A binder for the Initiator Rep protein domain-containing protein of Enterococcus faces a mixed chemical problem. The site combines helices, where oily side chains lie among charged and polar ones, with a short strand whose backbone offers hydrogen bonds. The binder, here a 94-residue minibinder, has to cover nonpolar surface while leaving polar groups with either water or a partner.

Target sequence: MIYEIPMIRENEHLIFELMSRSTEDLLNEKTLTLYYLLRAARKAKDIFFREKDQERFTFFTKKNFIIENILLEREGCFPLSVSDAFLRKKQEEVQKFENNLVFKNRQKMSVLKIQ

Starting binder sequence: QTFDFEWDESGEEPSEEVFFRFAVEFAKRIFVAAARALAADDDGGEKFVSFPPMSPSTRKLFRKLLRYGEKDEADGMFLRAIGEARARAAAALQ

Structure prediction before any mutation:
Amino acid sequence: MIYEIPMIRENEHLIFELMSRSTEDLLNEKTLTLYYLLRAARKAKDIFFREKDQERFTFFTKKNFIIENILLEREGCFPLSVSDAFLRKKQEEVQKFENNLVFKNRQKMSVLKIQ
Amino acid sequence: QTFDFEWDESGEEPSEEVFFRFAVEFAKRIFVAAARALAADDDGGEKFVSFPPMSPSTRKLFRKLLRYGEKDEADGMFLRAIGEARARAAAALQ
Repeated sequence: MIYEIPMIRENEHLIFELMSRSTEDLLNEKTLTLYYLLRAARKAKDIFFREKDQERFTFFTKKNFIIENILLEREGCFPLSVSDAFLRKKQEEVQKFENNLVFKNRQKMSVLKIQ
Repeated sequence: QTFDFEWDESGEEPSEEVFFRFAVEFAKRIFVAAARALAADDDGGEKFVSFPPMSPSTRKLFRKLLRYGEKDEADGMFLRAIGEARARAAAALQ
């Protein structure tokens, strides 16, 4: 099934995160994590569109839409492209906010440790 | 300004028709905003889709829509709404 999609193999952990996350999970998720998941959803959409896998394309189209709408509600906007520079800027913003004790309440997620 | 979508809040859960109409209007506005952001000749930085804040009433409907979308029965409605929104956005951009 996925044996000829090298890009999907490199992003499997983020895509598995999306597959396991309900809408309620996404609604409670940190905004920075949503940006990472948005990028993963868009990549998965493109991959499955090119592979003509309609079921998975539909699934990640729905995930993409949900994440975009949550970001619109929270931030009033979402990026057309989620670049590494954009993510770095957002990480710096979060770090400034979390220099206090708030950081201790976050779990150390593999998404944030991809580097 | 404020994005405000009128709906009956009188205590009963919204019908699928209300969810469909809301999803179409919301997605259409996003698609138009995205198309206009891409067409802008000011290309100095990253491009964003921006949307006005939701009114409290509309925010409540939005949260209900997202939770309704978890149900298997909503899948067809959701994808139909996105398709209809794309068609309406294309017409609005002519």

All structures and changes in binding described here are computed, and none has been measured. Mutations are always in the binder. Each mutant is made from and compared with the reference, the best design so far, which is initially the starting binder.

## Mutant 1

Would p.Leu38Met/p.Arg59Lys hurt the binder's grip on the target? No, binding is predicted to hold steady.

In the first helix, methionine covers target Leu80 as leucine does. In the second, Arg59 forms a salt bridge with target Glu73, whereas lysine hardly reaches it. That bridge appears dispensable, and the reference stays.

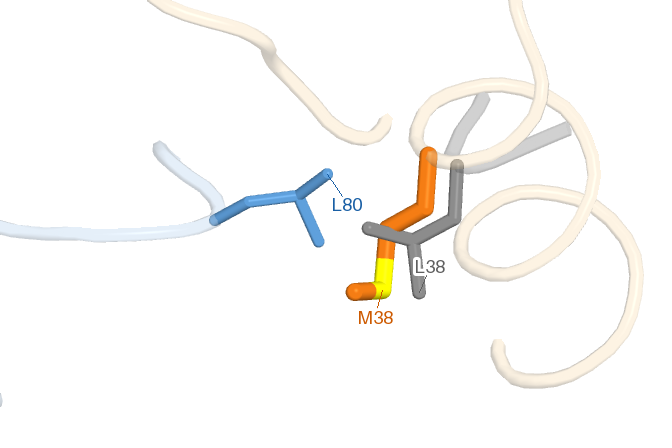
Close-up of p.Leu38Met with target Leu80, showing the old side chain in gray, the new one in orange and the target in blue. Throughout, dashed lines are the polar contacts of just the one model drawn; the text follows the consensus of the predictions, so the two can differ.

## Mutant 2

Suppose p.Phe62Thr were present. Would this be a poorer binder? No, it is predicted to be a far better one.

Phe62, in the second helix, lies against target Asn69 and Glu73, while threonine only grazes Asn69. Binder Leu66 now reaches that asparagine, and binder Arg86 comes near target Lys45, a like charge. A plausible reading is that the bulky, nonpolar ring crowds a polar patch, and a small side chain lets the helix settle. Thr62 is carried forward.

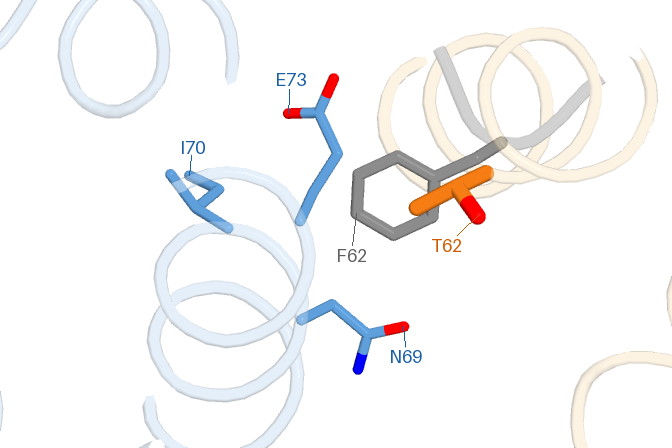
p.Phe62Thr with target Asn69, Ile70 and Glu73.

## Mutant 3

Is p.Phe51Leu/p.Gly69Ile an upgrade? Yes, a predicted upgrade.

Loop residue 51 still touches target Leu72 but loses its backbone hydrogen bond to target Gly76. In the second helix, Ile69 keeps glycine's backbone bond to target Lys62 and adds contact with target Phe65. Binder Leu66 also gains Phe65, and binder Phe78 gains target Thr61. Meanwhile binder Met54 leaves target Glu73, and binder Asp75 loses its salt bridge to target Lys62.

Better burial of the target's aromatic ring could explain the gain, although neither mutation is tested alone. Both join the reference.

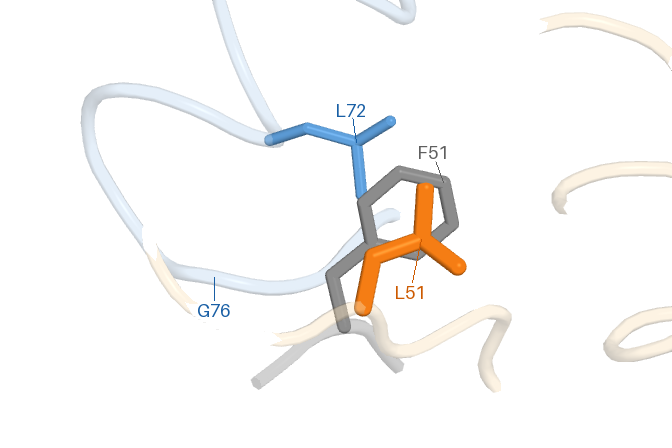
p.Phe51Leu with target Leu72 and Gly76.

## Mutant 4

Does the p.Phe48Ile mutant bind less or more avidly than the reference? About equally, by prediction.

On the binder's strand, isoleucine retains target Cys77, Phe78 and Pro79 but gives up target Phe86, which binder Glu46 now touches. The smaller hydrophobic side chain seems to cover enough of the target's strand. The reference keeps phenylalanine.

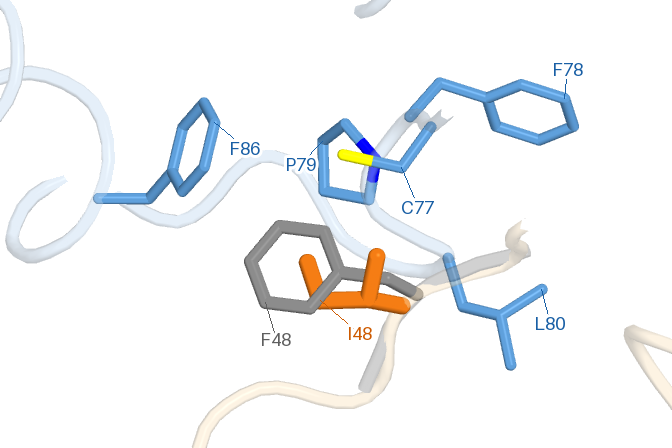
p.Phe48Ile with target Cys77, Phe78, Pro79, Leu80 and Phe86.

## Mutant 5

Would p.Leu38Phe/p.Leu79Tyr loosen the binder's hold? No, modelled binding stays about level.

Phe38 takes over leucine's contact with target Leu80, suggesting room for a ring there. In the third helix, Leu79 meets target Thr58, while tyrosine meets target Gln54 instead. The extra bulk appears merely to trade contacts, and neither mutation is kept.

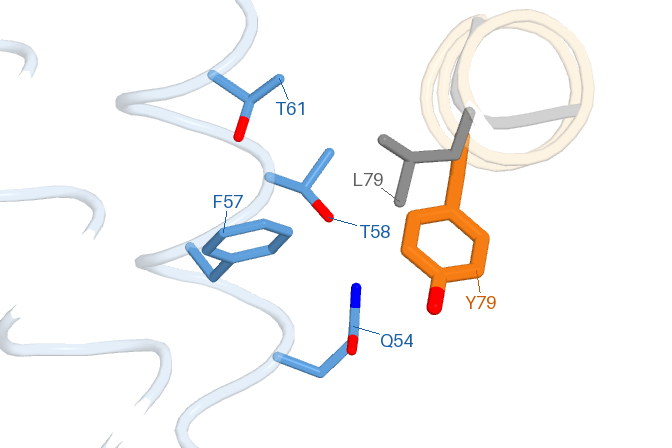
p.Leu79Tyr with target Gln54, Phe57, Thr58 and Thr61.

## Mutant 6

Suppose the binder carried p.Ser50Asp. Would it bind more poorly? No, it is expected to be about as good as before.

Ser50, on the strand, skims target Gly76 and Cys77. Aspartate rests more fully against Cys77 but finds no salt bridge, which may be why the closer contact brings no benefit. The reference is unchanged.

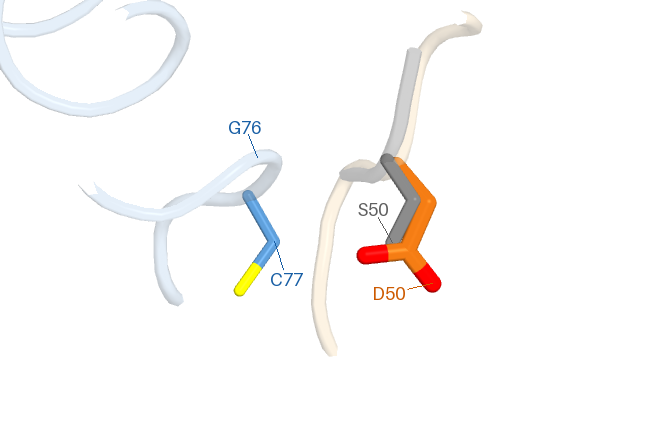
p.Ser50Asp with target Gly76 and Cys77.

## Mutant 7

Is p.Ala37Asn/p.Lys47Ile an upgrade? No, the prediction is more of a sidegrade.

In the first helix, Asn37 loses alanine's faint contact with target Leu80. Loop residue 47 lies against that leucine and shares a backbone hydrogen bond with it before and after, as befits a bond that involves no side chain. Neither mutation is carried forward.

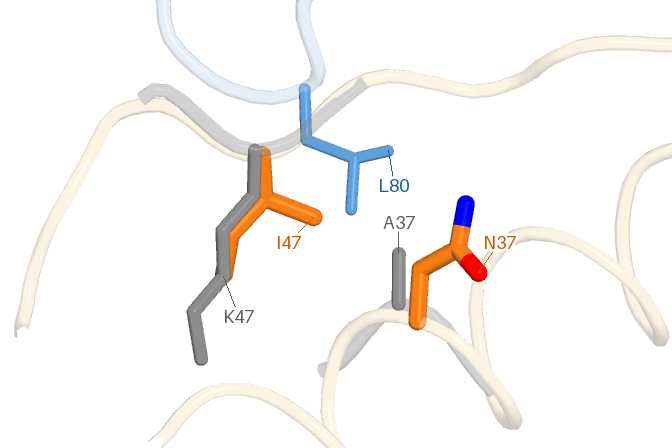
p.Ala37Asn/p.Lys47Ile with target Leu80.

## Mutant 8

Does p.Phe26Leu make binding less or more avid? More avid, according to the prediction.

Phe26, in the first helix, touches target Phe65, Asn69 and Leu72. Leucine keeps Phe65 and Asn69 and releases Leu72. A smaller nonpolar side chain may fit more comfortably against this target helix, though the contacts alone do not explain the gain. Leu26 enters the reference.

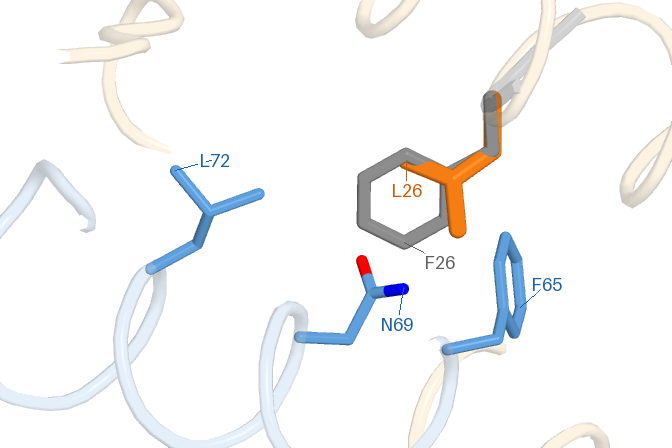
p.Phe26Leu with target Phe65, Asn69 and Leu72.

## Mutant 9

Would p.Arg63Gly/p.Glu73Met weaken the grip? No, computed binding holds steady.

Glycine removes the salt bridge from Arg63, in the second helix, to target Glu73. The binder's own Glu73, in a loop, only brushes target Lys62, and methionine has no lasting contact. Backbone bonding to Lys62 shifts from binder Asp72 to Glu70 and Lys71. Salt bridges compete with hydration, so the lost one may be worth little. The reference stands.

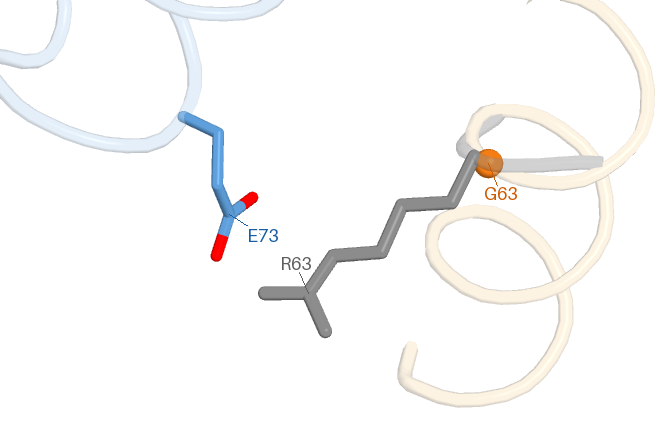
p.Arg63Gly with target Glu73.

## Mutant 10

Suppose p.Ala34Gly/p.Glu73His were present. Would the binder be poorer? No, about as good in the prediction.

Residue 34, in the first helix, is at the fringe of target Leu80 with or without its methyl group. His73 drifts from target Lys62, which forms a salt bridge with binder Asp75. Both mutated positions seem peripheral, and neither change is kept.

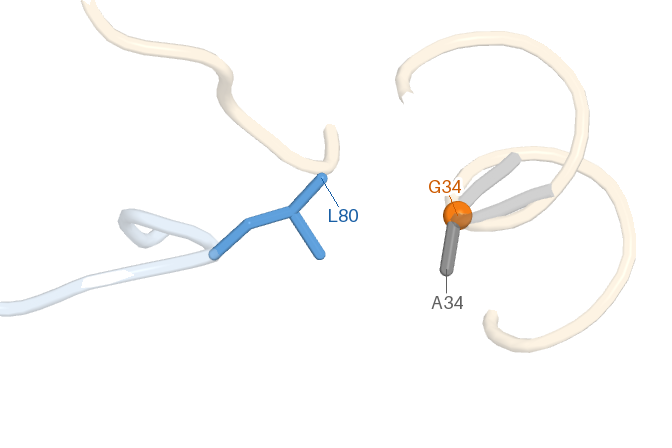
p.Ala34Gly with target Leu80.

## Mutant 11

Is p.Arg59Lys alone an upgrade? No, it is modelled as a sidegrade.

In this reference, Arg59 leans on target Glu73 without a salt bridge, and lysine does likewise. Binder Leu51 recovers the backbone bond to target Gly76, with no evident benefit. Either long, positive side chain seems to serve, and arginine stays.

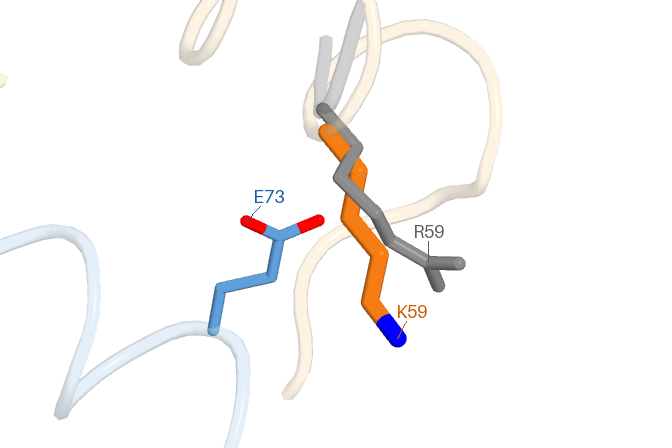
p.Arg59Lys with target Glu73.

## Mutant 12

Does the p.Ile69Val/p.Glu73Gly mutant bind less or more avidly? Its predicted binding is about equal.

Binder Ile69 contacts target Phe65 and Ile66. The shorter valine rests on target Lys62 instead and preserves the backbone bond to it, perhaps an even exchange. Gly73, like glutamate, scarcely meets that lysine. The reference does not change.

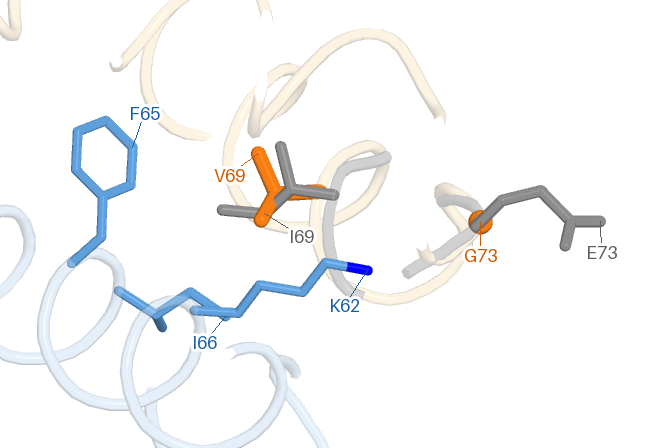
p.Ile69Val/p.Glu73Gly with target Lys62, Phe65 and Ile66.

## Mutant 13

Would p.Gly44Asp/p.Ile69Val hurt binding? No, it is expected to stay much the same.

Loop residue 44 has no persistent target contact as glycine or aspartate, so the new charge probably sits in water. Val69 again swaps target Phe65 and Ile66 for Lys62 and keeps its backbone bond. Neither mutation is adopted.

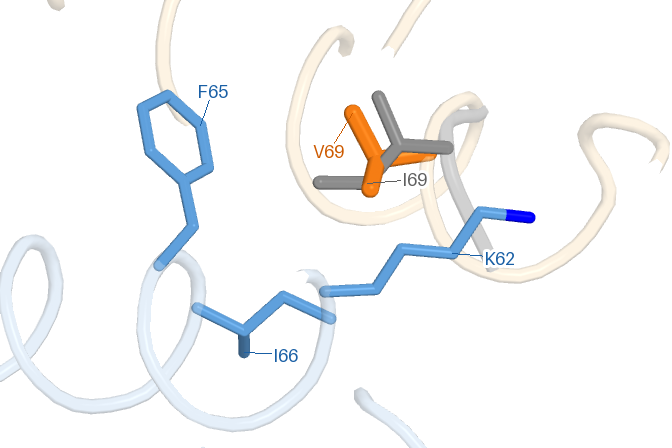
p.Ile69Val with target Lys62, Phe65 and Ile66.

## Mutant 14

Suppose the binder had p.Lys47Ile/p.Glu73Tyr. Would it be poorer? No, it is computed to be about as good.

Ile47 preserves both the backbone bond and the contact with target Leu80. Tyr73 loses glutamate's marginal contact with target Lys62, so its ring apparently finds nothing to cover. Among other shifts, binder Phe48 leaves target Phe78 and binder Asp75 pairs with target Lys62. The reference remains.

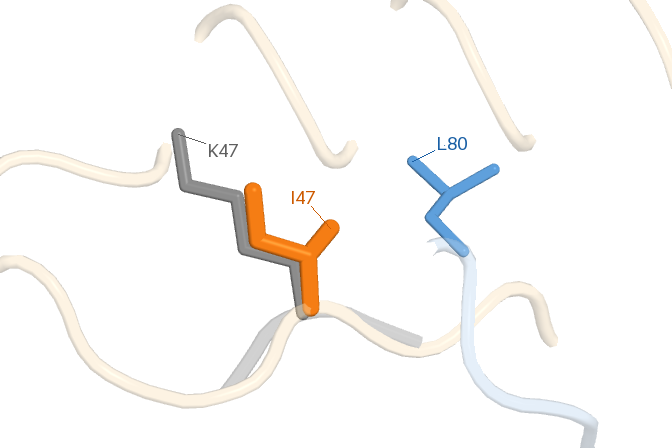
p.Lys47Ile with target Leu80.

## Mutant 15

Is p.Arg59His/p.Glu73Gln an upgrade? No, a predicted sidegrade.

His59 sits against target Glu73 as arginine does, and binder Gln73 stays at the margin of target Lys62. Since histidine is usually mostly neutral, position 59 seems not to require a full positive charge. Neither mutation is retained.

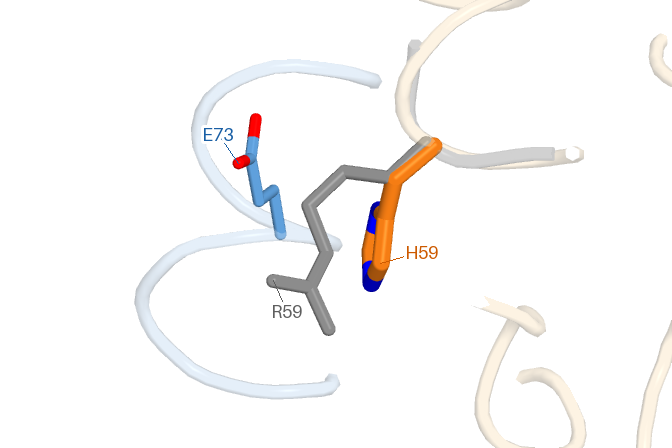
p.Arg59His with target Glu73.

## Mutant 16

With p.Ile69Val alone, is binding less or more avid? About equally avid, as modelled.

Valine once more keeps the backbone bond and moves from target Phe65 and Ile66 to Lys62. Isolating it suggests that its partners in mutants 12 and 13 mask no penalty. The reference keeps Ile69.

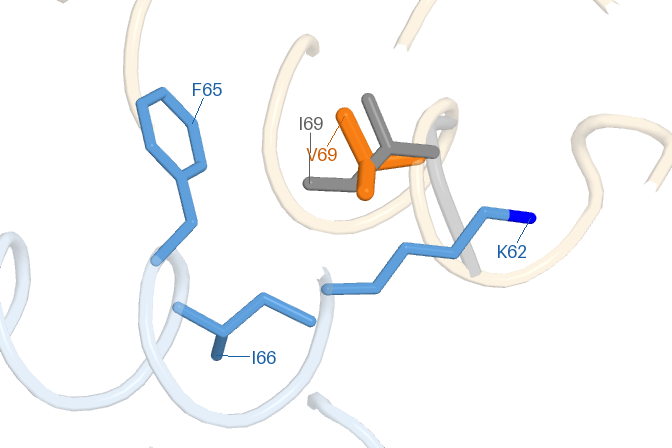
p.Ile69Val with target Lys62, Phe65 and Ile66.

## Mutant 17

Would p.Leu51Val/p.Ile69Asp hurt the binder's grip? Yes, it is predicted to weaken binding.

Val51 retains target Leu72 and adds the backbone bond to target Gly76. Asp69 touches target Lys62 and Ile66, forming a salt bridge with the lysine and a hydrogen bond with target Thr23. However, its backbone bond to Lys62 is gone, and binder residues 26, 65 and 69 all lose target Phe65.

The new polar bonds may fail to repay the cost of uncovering that ring and partly burying a charge, but the pair does not isolate either mutation. Both are dropped.

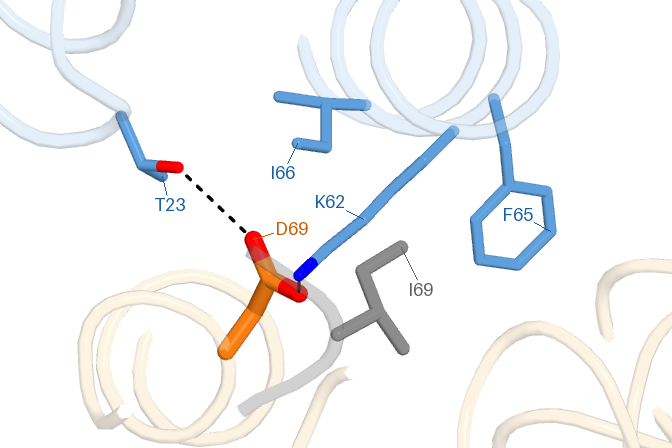
p.Ile69Asp with target Thr23, Lys62, Phe65 and Ile66.

## Mutant 18

Suppose p.Leu51Gly were present. Would binding be poorer? No, it is predicted to be about as good as before.

Glycine gives up target Leu72 and gains the backbone bond to target Gly76, possibly in compensation. Binder Leu65 also leaves target Phe65. Such tolerance at position 51 points toward Asp69 as the liability in mutant 17, without proving it. Leu51 stays.

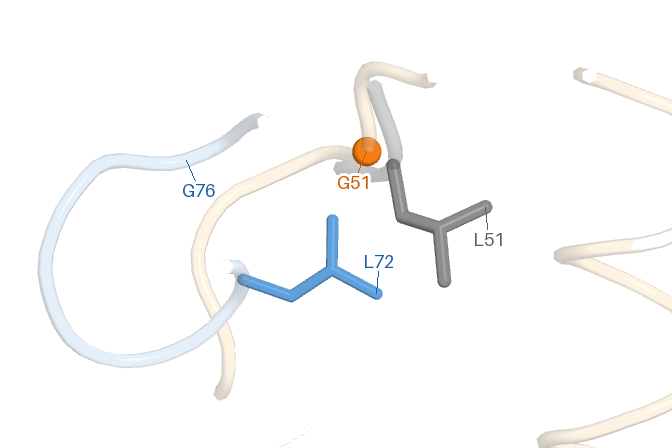
p.Leu51Gly with target Leu72 and Gly76.

## Mutant 19

Is p.Phe48Met/p.Glu70Ser an upgrade? No, the computed result is a sidegrade.

Flexible, nonpolar Met48 matches the ring's contacts with target Cys77, Phe78, Pro79 and Phe86. At the end of the second helix, Ser70 keeps a hydrogen bond to target Thr23, but loses glutamate's bond to that residue's backbone and its contact with target Ser22. Gains elsewhere, including a salt bridge from binder Asp75 to target Lys62, may offset this. The reference is unchanged.

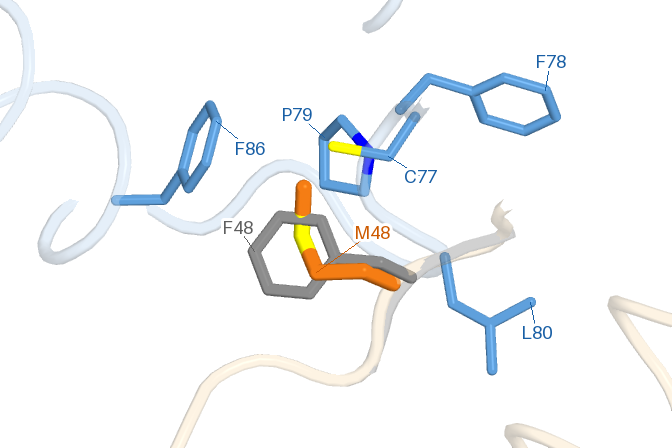
p.Phe48Met with target Cys77, Phe78, Pro79, Leu80 and Phe86.

## What the target asks of a binder

The best design overall carries p.Phe26Leu/p.Phe51Leu/p.Phe62Thr/p.Gly69Ile. It is predicted to bind far better than the start, with a confidently modelled interface.

Final binder sequence: QTFDFEWDESGEEPSEEVFFRFAVELAKRIFVAAARALAADDDGGEKFVSLPPMSPSTRKLTRKLLRYIEKDEADGMFLRAIGEARARAAAALQ

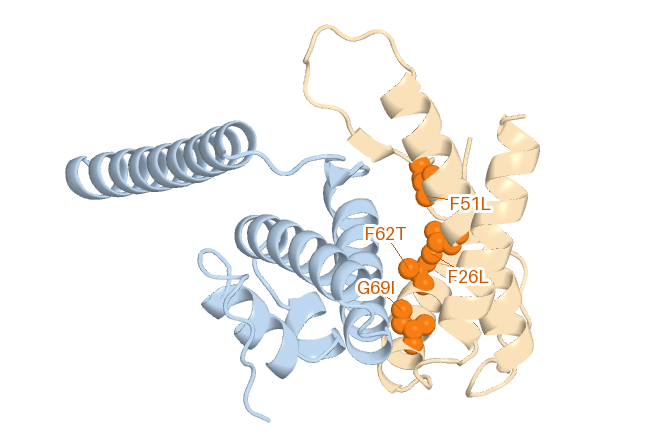
The whole final complex, with the target in pale blue, the binder in pale orange and the side chains that differ from the start as orange spheres.

Against the target's helices, the predictions favor modest side chains over phenylalanine at two binder positions: threonine at 62, the largest gain, and leucine at 26. They also favor nonpolar cover for target Phe65, supplied by binder Leu26, Leu65, Leu66, Ile69 and Phe78. Valine does about as well at 69.

Along the target's strand, binder residues 47 and 49 provide backbone hydrogen bonds, while Ile30, Leu38, Phe48 and Val49 provide hydrophobic contact. Other nonpolar side chains are tolerated at 38 and 48. Binder position 70 bonds to target Thr23 as either glutamate or serine, and the charges at binder positions 47, 59, 63 and 73 appear individually dispensable.

The predictions argue against phenylalanine at 26 or 62 and, less certainly, aspartate at 69. They favor a comfortable fit that keeps target Phe65 covered over extra bulk or extra salt bridges.